Edits to a nanobody against acyl carrier protein

The binder, a nanobody, covers a helical patch of acyl carrier protein where exposed hydrophobic side chains lie among acidic ones, with polar loops at the edges. Nothing here was measured: the structures and the effects on binding are all computational predictions.

Target sequence: MLNERIKNALHVLNQEVNSIDKSTDRYKVMHEIKQELESINKGEWWYLQPEYQTRELNDVEKEIVKFITTRYCDTSENDVSANFNLTKLEVEEKFNFDWLDWLEMVMELEEKFNVEVDEKFENNETKLYELAEHIQNML

Starting nanobody: EVQLVESGGGLVQTGDSLRLSCAASGSIDPDSAMAWFRQAPGKQRELVARVSLGGATKYADFAKVRFTISRDTAKQTVYLQMSSLRPEDTAVYYCAVQRDDTYYWGQGTQVTVSS

The predicted pose of the binder on its target:
Amino acid sequence: MLNERIKNALHVLNQEVNSIDKSTDRYKVMHEIKQELESINKGEWWYLQPEYQTRELNDVEKEIVKFITTRYCDTSENDVSANFNLTKLEVEEKFNFDWLDWLEMVMELEEKFNVEVDEKFENNETKLYELAEHIQNML
Amino acid sequence: EVQLVESGGGLVQTGDSLRLSCAASGSIDPDSAMAWFRQAPGKQRELVARVSLGGATKYADFAKVRFTISRDTAKQTVYLQMSSLRPEDTAVYYCAVQRDDTYYWGQGTQVTVSS
Repeated sequence: MLNERIKNALHVLNQEVNSIDKSTDRYKVMHEIKQELESINKGEWWYLQPEYQTRELNDVEKEIVKFITTRYCDTSENDVSANFNLTKLEVEEKFNFDWLDWLEMVMELEEKFNVEVDEKFENNETKLYELAEHIQNML
Repeated sequence: EVQLVESGGGLVQTGDSLRLSCAASGSIDPDSAMAWFRQAPGKQRELVARVSLGGATKYADFAKVRFTISRDTAKQTVYLQMSSLRPEDTAVYYCAVQRDDTYYWGQGTQVTVSS
């Protein structure tokens, strides 16, 4: 949901930036805004304002954070919660996961919440927030 | 396309041992971990053990003492040595590997442990 709003804003902004004379102050400002939104859309938590980083996690998101921080230490709950826009592949790289770690996480979520997760959420392009929303929508 | 064939299951008594085998036909990712899962009647599928290419292993808590996973990389085969079997170990045991974003599962081998 949040990523879709950011993607829509980037689409509009990109059209506007492409139509502006690059020598203008307007271009410079709009280009900077576009770059900040692209970083947020990539899930880079350090661009988020403190008020965004204090969002309340739902129960499914809390379990995902718990799984990652419990199993793969040297990360914090804030680092995990700020990275829900990362894909499965990016999570694997960031937290030194292999494909079995993701599968174990999904299986623990299925057991905890008594749901069955659609197998399409096992591919490398699945984002953490998409997995979390899928499960939340089944509760 | 990868096909996995499990074997070695059967009906045994409490305290017995079994050795499960799973051979992969076709190419798997060279660095893919191989794993054993199980699913008991009325329960969700759960990890039993996994082994990486480098030989590192991880076990579920129930398996840490009684089960040993190993692999033969040349044969693309993973083994599960199960000792001191208990009735709660009754399940269908599946092996799993990954190739190109796709998980591959065998058909499963039934292990039944009578009291």

Residues are numbered sequentially along each chain, not by an antibody scheme. In the starting model, the target's W99, L100, L103 and M107 form the hydrophobic surface, met by the binder's CDR loops and by framework residues F37, R45 and W105. The target's D98, D101 and E104 face the binder's CDR2, while its E122 and N124 face CDR3. Each mutant is made from the best design so far, the incumbent, and compared with it. The starting nanobody is the first incumbent.

1. Does Q98R/D101N improve, impair or maintain binding? Prediction: It likely impairs it. Both edits are in the binder's CDR3, where Q98 rests against the target's W99 and D101 hydrogen-bonds to the target's N124. Together they make the loop more positive, which might seem to suit an acidic target. However, the mutant cannot be placed on the target with confidence, so there are no new contacts to inspect and neither edit can be singled out. The starting design stays.

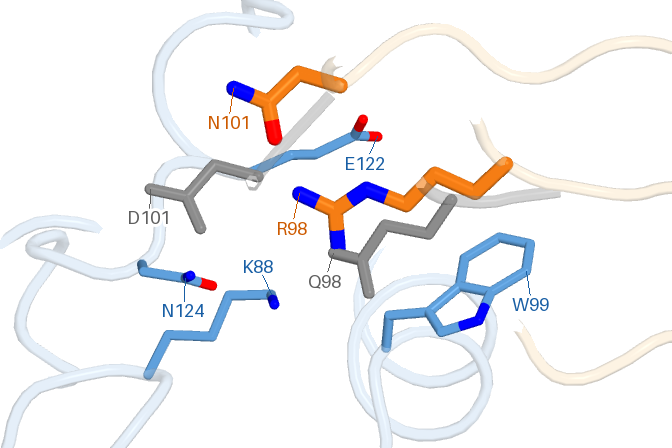
Q98R/D101N near the target's K88, W99, E122 and N124, with old side chains in gray, new ones in orange and target residues in blue. The close-ups each come from a single predicted structure, whose polar contacts are dashed; the discussion ignores those that don't recur across predictions.

2. Is binding lost with K58R/Q98K? Prediction: No, it is preserved at about the same level. In the binder's CDR2, K58 forms a salt bridge with the target's E104 but lies close to the target's positively charged R71. Arginine keeps that bridge and reaches the target's D101 too, while coming into contact with R71, so added attraction may be offset by repulsion. Lysine at binder position 98 leans on the target's W99 just as glutamine does. Neither edit is kept.

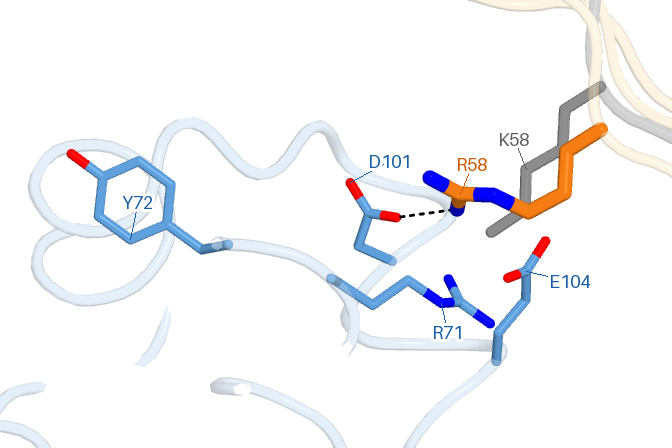
K58R beside the target's R71, Y72, D101 and E104.

3. Suppose Q98F is present: does the nanobody become a poorer binder? Prediction: Yes, a poorer one. The binder's Q98 lies against the target's W99, and an aromatic ring looks like a natural partner for tryptophan. Yet no reliable pose emerges. One inference is that this spot, which also has the target's K88, E122 and N124 nearby, suits a flexible side chain with a polar tip better than a rigid, nonpolar ring. Glutamine stays.

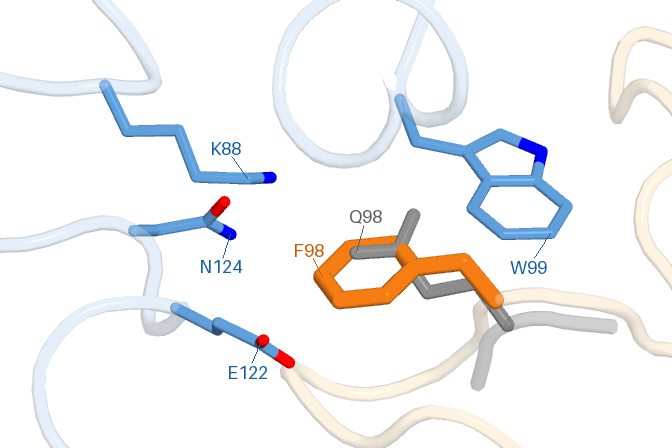
Q98F among the target's K88, W99, E122 and N124.

4. How does Y103F look for binding? Prediction: Poor; binding is expected to deteriorate. Y103, in the binder's CDR3, touches the target's W99, L103 and E122. Phenylalanine keeps the ring and removes only the hydroxyl, but the modelled complex becomes uncertain. A polar group may be useful beside the target's E122, although the tyrosine shows no hydrogen bond there, so the contacts do not fully explain the loss. The edit is dropped.

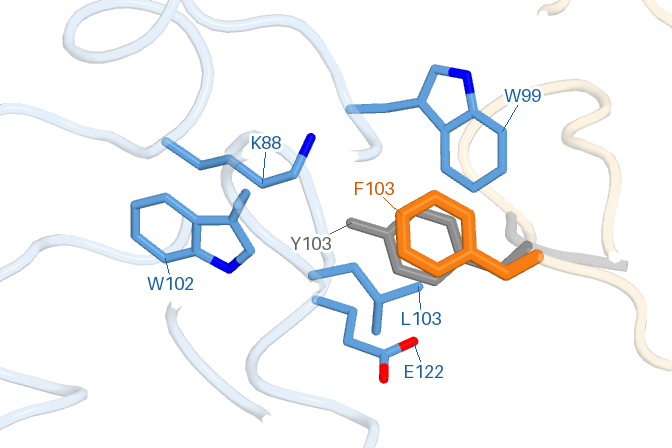
Y103F with the target's K88, W99, W102, L103 and E122.

5. Is L53G/Q98R an upgrade over the incumbent for binding? Prediction: No, it is a downgrade. The binder's L53, in CDR2, has no lasting contact with the target, though glycine could loosen its loop. Q98R again replaces the glutamine next to the target's W99. The mutant finds no convincing position on the target. Both mutants carrying R98 so far have fared worse, but each has a second edit, so the arginine's own effect remains open. The incumbent is unchanged.

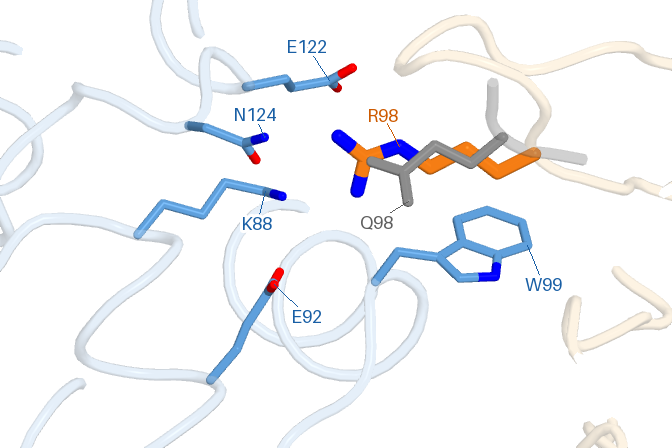
Q98R near the target's K88, E92, W99, E122 and N124.

6. How would binding shift if the binder took on D101N alone? Prediction: It would probably not shift. Asparagine at this CDR3 position touches and hydrogen-bonds to the target's N124, as aspartate does. The two side chains are nearly the same shape, and a neutral amide partner can bond with either, so the charge appears dispensable. This also suggests that D101N by itself does not account for the loss in mutant 1. With no gain, the edit is not adopted here.

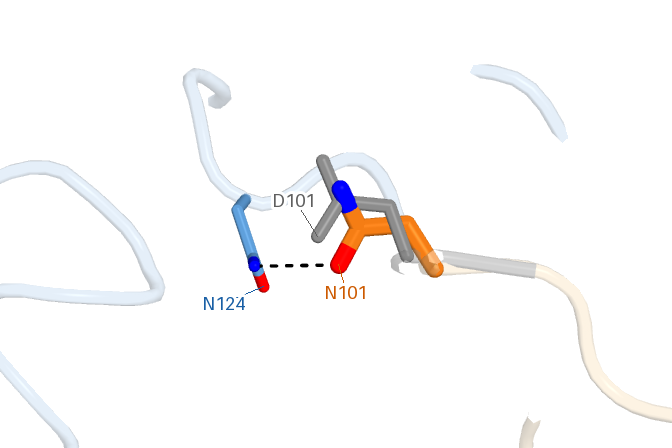
D101N next to the target's N124.

7. Does K58L/V97W improve, impair or maintain binding? Prediction: It likely maintains it. Leucine at binder position 58 gives up the salt bridge to the target's E104 but also removes a positive charge from beside the target's R71, and it only grazes those residues. As in mutant 2, the effects may cancel. In the binder's CDR3, the much larger W97 makes no more of the target's W99 than V97 does, merely brushing it. Neither edit is carried forward.

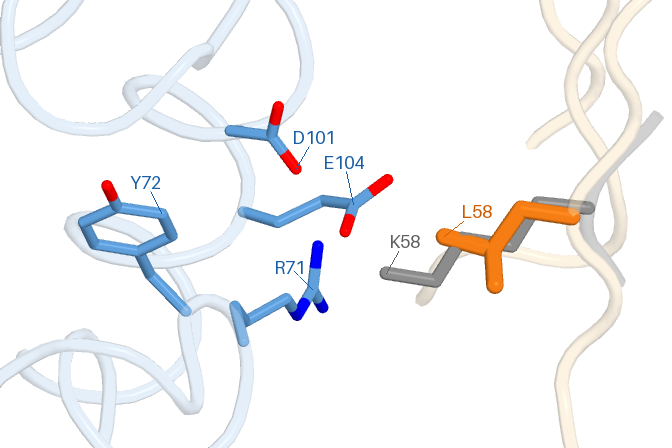
K58L beside the target's R71, Y72, D101 and E104.

8. Is binding lost with A96W/Y103T? Prediction: Yes, binding declines. The binder's small A96, at the base of CDR3, has only slight contact with the target's W99, and there may be little room for a tryptophan. Threonine at binder position 103 removes the ring that lies against the target's W99, L103 and E122. The resulting model is too uncertain to show which change matters, and both are discarded.

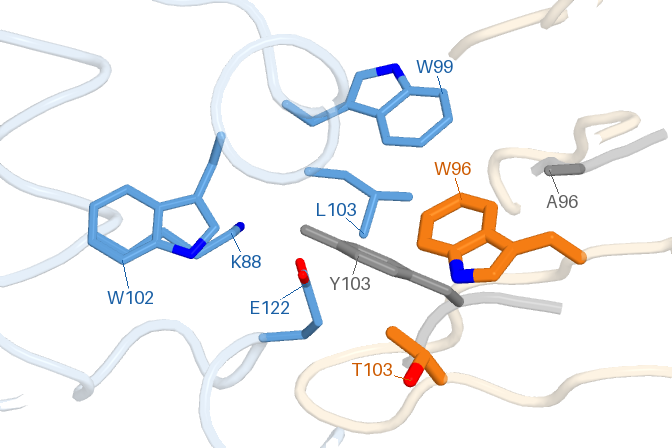
A96W/Y103T with the target's K88, W99, W102, L103 and E122.

9. Suppose A33S/Y103N is present: does the nanobody become a poorer binder? Prediction: No, a better one. In the binder's CDR1, A33 touches the target's L100 and hydrogen-bonds through its backbone to the target's W99. Serine trades these contacts, in this model, for a hydrogen bond to the target's D98, a good partner for a hydroxyl. The binder's N103 keeps contact with the target's W99 but not with L103 or E122, and the binder's K58 loses its bridge to the target's E104. The new polar bond may outweigh these losses, though the two edits cannot be separated. Evidently a ring at position 103 is not essential. This mutant becomes the incumbent.

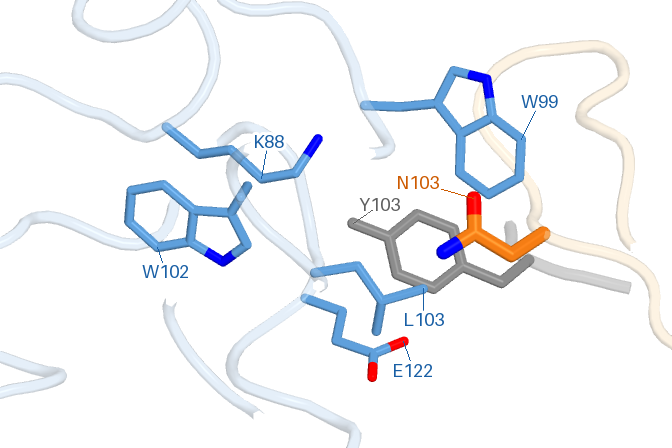
Y103N with the target's K88, W99, W102, L103 and E122.

10. How does S33N/R50N look for binding? Prediction: Very poor; binding is expected to deteriorate sharply. R50, in the binder's CDR2, forms salt bridges with the target's D98, D101 and E104 and lies against L100, despite the like charge of the target's R71 nearby. Asparagine has neither the charge nor the reach to do this. S33N also alters the binder's other partner for D98. No trustworthy pose remains. Losing the arginine is the more plausible cause, but it is not isolated. The incumbent holds.

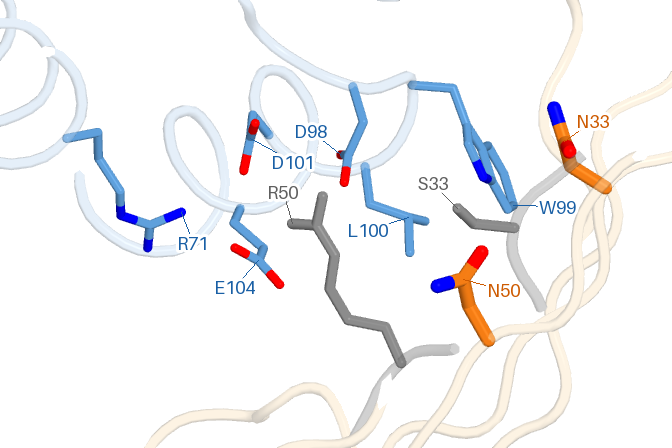
S33N/R50N facing the target's R71, D98, W99, L100, D101 and E104.

11. Is D29S/V97S an upgrade over the incumbent for binding? Prediction: Yes, it is an upgrade. Binder position 29, in CDR1, makes no steady contact before or after, and position 97 only skims the target's W99 as either valine or serine. The contacts therefore do not explain the gain. Removing a negative charge might help against an acidic target, or the loops might settle differently, but these are guesses. Both edits pass into the new incumbent.

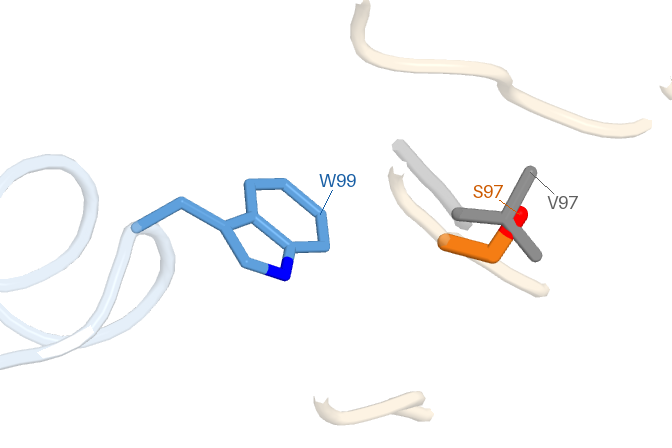
V97S near the target's W99.

12. How would binding shift if the binder now took on Q98R alone? Prediction: It would probably strengthen. The binder's R98 keeps glutamine's contact with the target's W99 and adds hydrogen bonds to the target's N124 and the backbone of E122, although it approaches the target's positive K88. Its long chain can lie along the ring while its tip donates hydrogen bonds beyond it. Elsewhere, the binder's S32 gains a hydrogen bond to the target's W99, and the binder's D101 meets the target's N123 and moves its bond to the backbone of N124. Why the contrast with mutants 1 and 5? The surrounding sequence differs, and replacing the binder's bulky Y103 may have made room, though that is not tested directly. Q98R is kept.

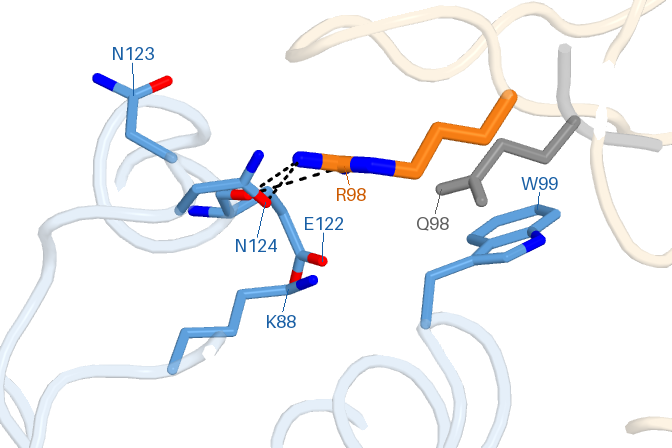
Q98R among the target's K88, W99, E122, N123 and N124.

13. Does R99A/D101N improve, impair or maintain binding? Prediction: It likely improves it. Binder position 99, in CDR3, has no stable contact as arginine or alanine. The binder's N101 retains aspartate's contacts with the target's N123 and N124 and adds hydrogen bonds to N124 and E125. An amide can donate a hydrogen bond to glutamate, whereas aspartate would repel it. D101N makes no difference in mutant 6, where E125 is not contacted, so the loop may now sit where the amide is useful. R99A could also contribute. Both edits join the incumbent.

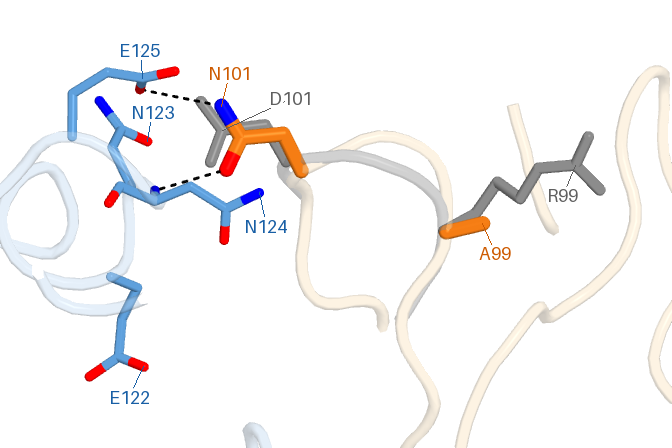
R99A/D101N by the target's E122, N123, N124 and E125.

14. Is binding lost with S97V/R98N? Prediction: Yes, it declines steeply. The binder's restored V97 has the same marginal contact with the target's W99 as serine. The shorter N98 still touches that tryptophan but loses arginine's hydrogen bonds to the target's E122 backbone and N124. The binder's N101 also loses its bonds to the target's N124 backbone and E125, and framework Q44 no longer rests on the target's E111. The return of the bridge from binder K58 to target E104 does not compensate. This suggests that R98 helps hold CDR3 in place, though S97V may share in the loss. Neither edit is kept.

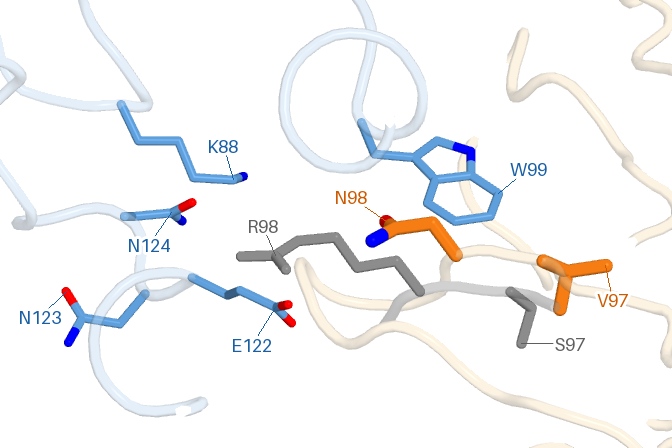
S97V/R98N with the target's K88, W99, E122, N123 and N124.

15. Suppose R50L/R98D is present: does the nanobody become a poorer binder? Prediction: Yes, a far poorer one. Leucine at binder position 50 might still touch the target's L100, but it cannot form salt bridges with the target's D98, D101 and E104. Aspartate at binder position 98 cannot donate arginine's hydrogen bonds, and it brings a negative charge toward the target's E122. The model gives no dependable placement. The loss cannot be divided between the edits, though it agrees with mutants 10 and 14. The incumbent remains.

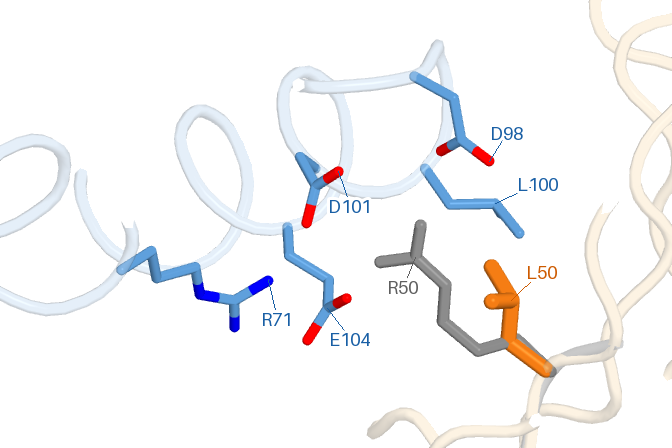
R50L, laid onto the earlier design's pose, with the target's R71, D98, L100, D101 and E104.

The best design overall is mutant 13, which carries D29S/A33S/V97S/Q98R/R99A/D101N/Y103N. It is predicted to bind far better than the starting nanobody, and its interface is modelled with confidence.

Final nanobody: EVQLVESGGGLVQTGDSLRLSCAASGSISPDSSMAWFRQAPGKQRELVARVSLGGATKYADFAKVRFTISRDTAKQTVYLQMSSLRPEDTAVYYCASRADNTNYWGQGTQVTVSS

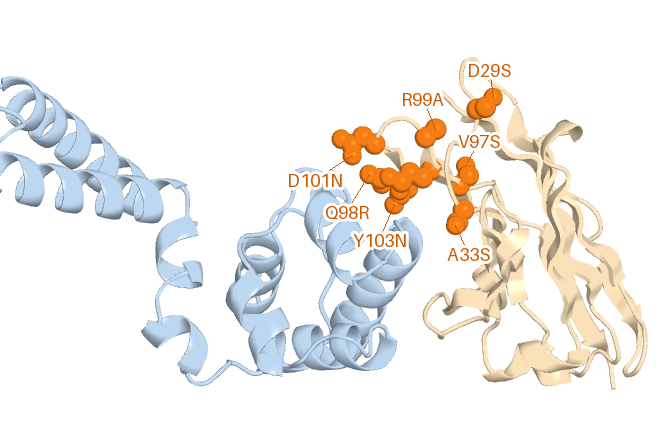
The whole final complex, with the target in pale blue, the binder in pale orange and the side chains that differ from the start as orange spheres.

What does this target want from a binder? The predictions favor a covered hydrophobic center with well-matched polar partners around it. In the final model, the binder's A35, F37 and W105 cover the target's L100, L103 and M107, while its L47 and Q44 rest on the target's E104 and E111; none of these binder positions is varied here. At binder position 50, the predictions favor a long, positive arginine for the target's D98, D101 and E104. At position 33, a small serine bonds to D98 and, in the final model, also has the contacts with the target's W99 and L100 that alanine had.

In CDR3, the favored combination is arginine at 98, lying along the target's W99 and bonding to the E122 backbone and N124, with asparagines at 101 and 103. The binder's N101 bonds to the target's N124 and E125, and its N103 touches W99 and bonds to E122. These preferences appear to depend on context, since Q98R and D101N feature in predicted gains only after other edits are in place. Binder positions 58 and 97 seem more tolerant.

The predictions argue against phenylalanine at 98 or 103 and, on the evidence of paired edits only, against replacing R50, putting a short or acidic residue at 98, or adding bulk at 96. No mutant that introduces an aromatic ring near the target's W99 is predicted to bind better.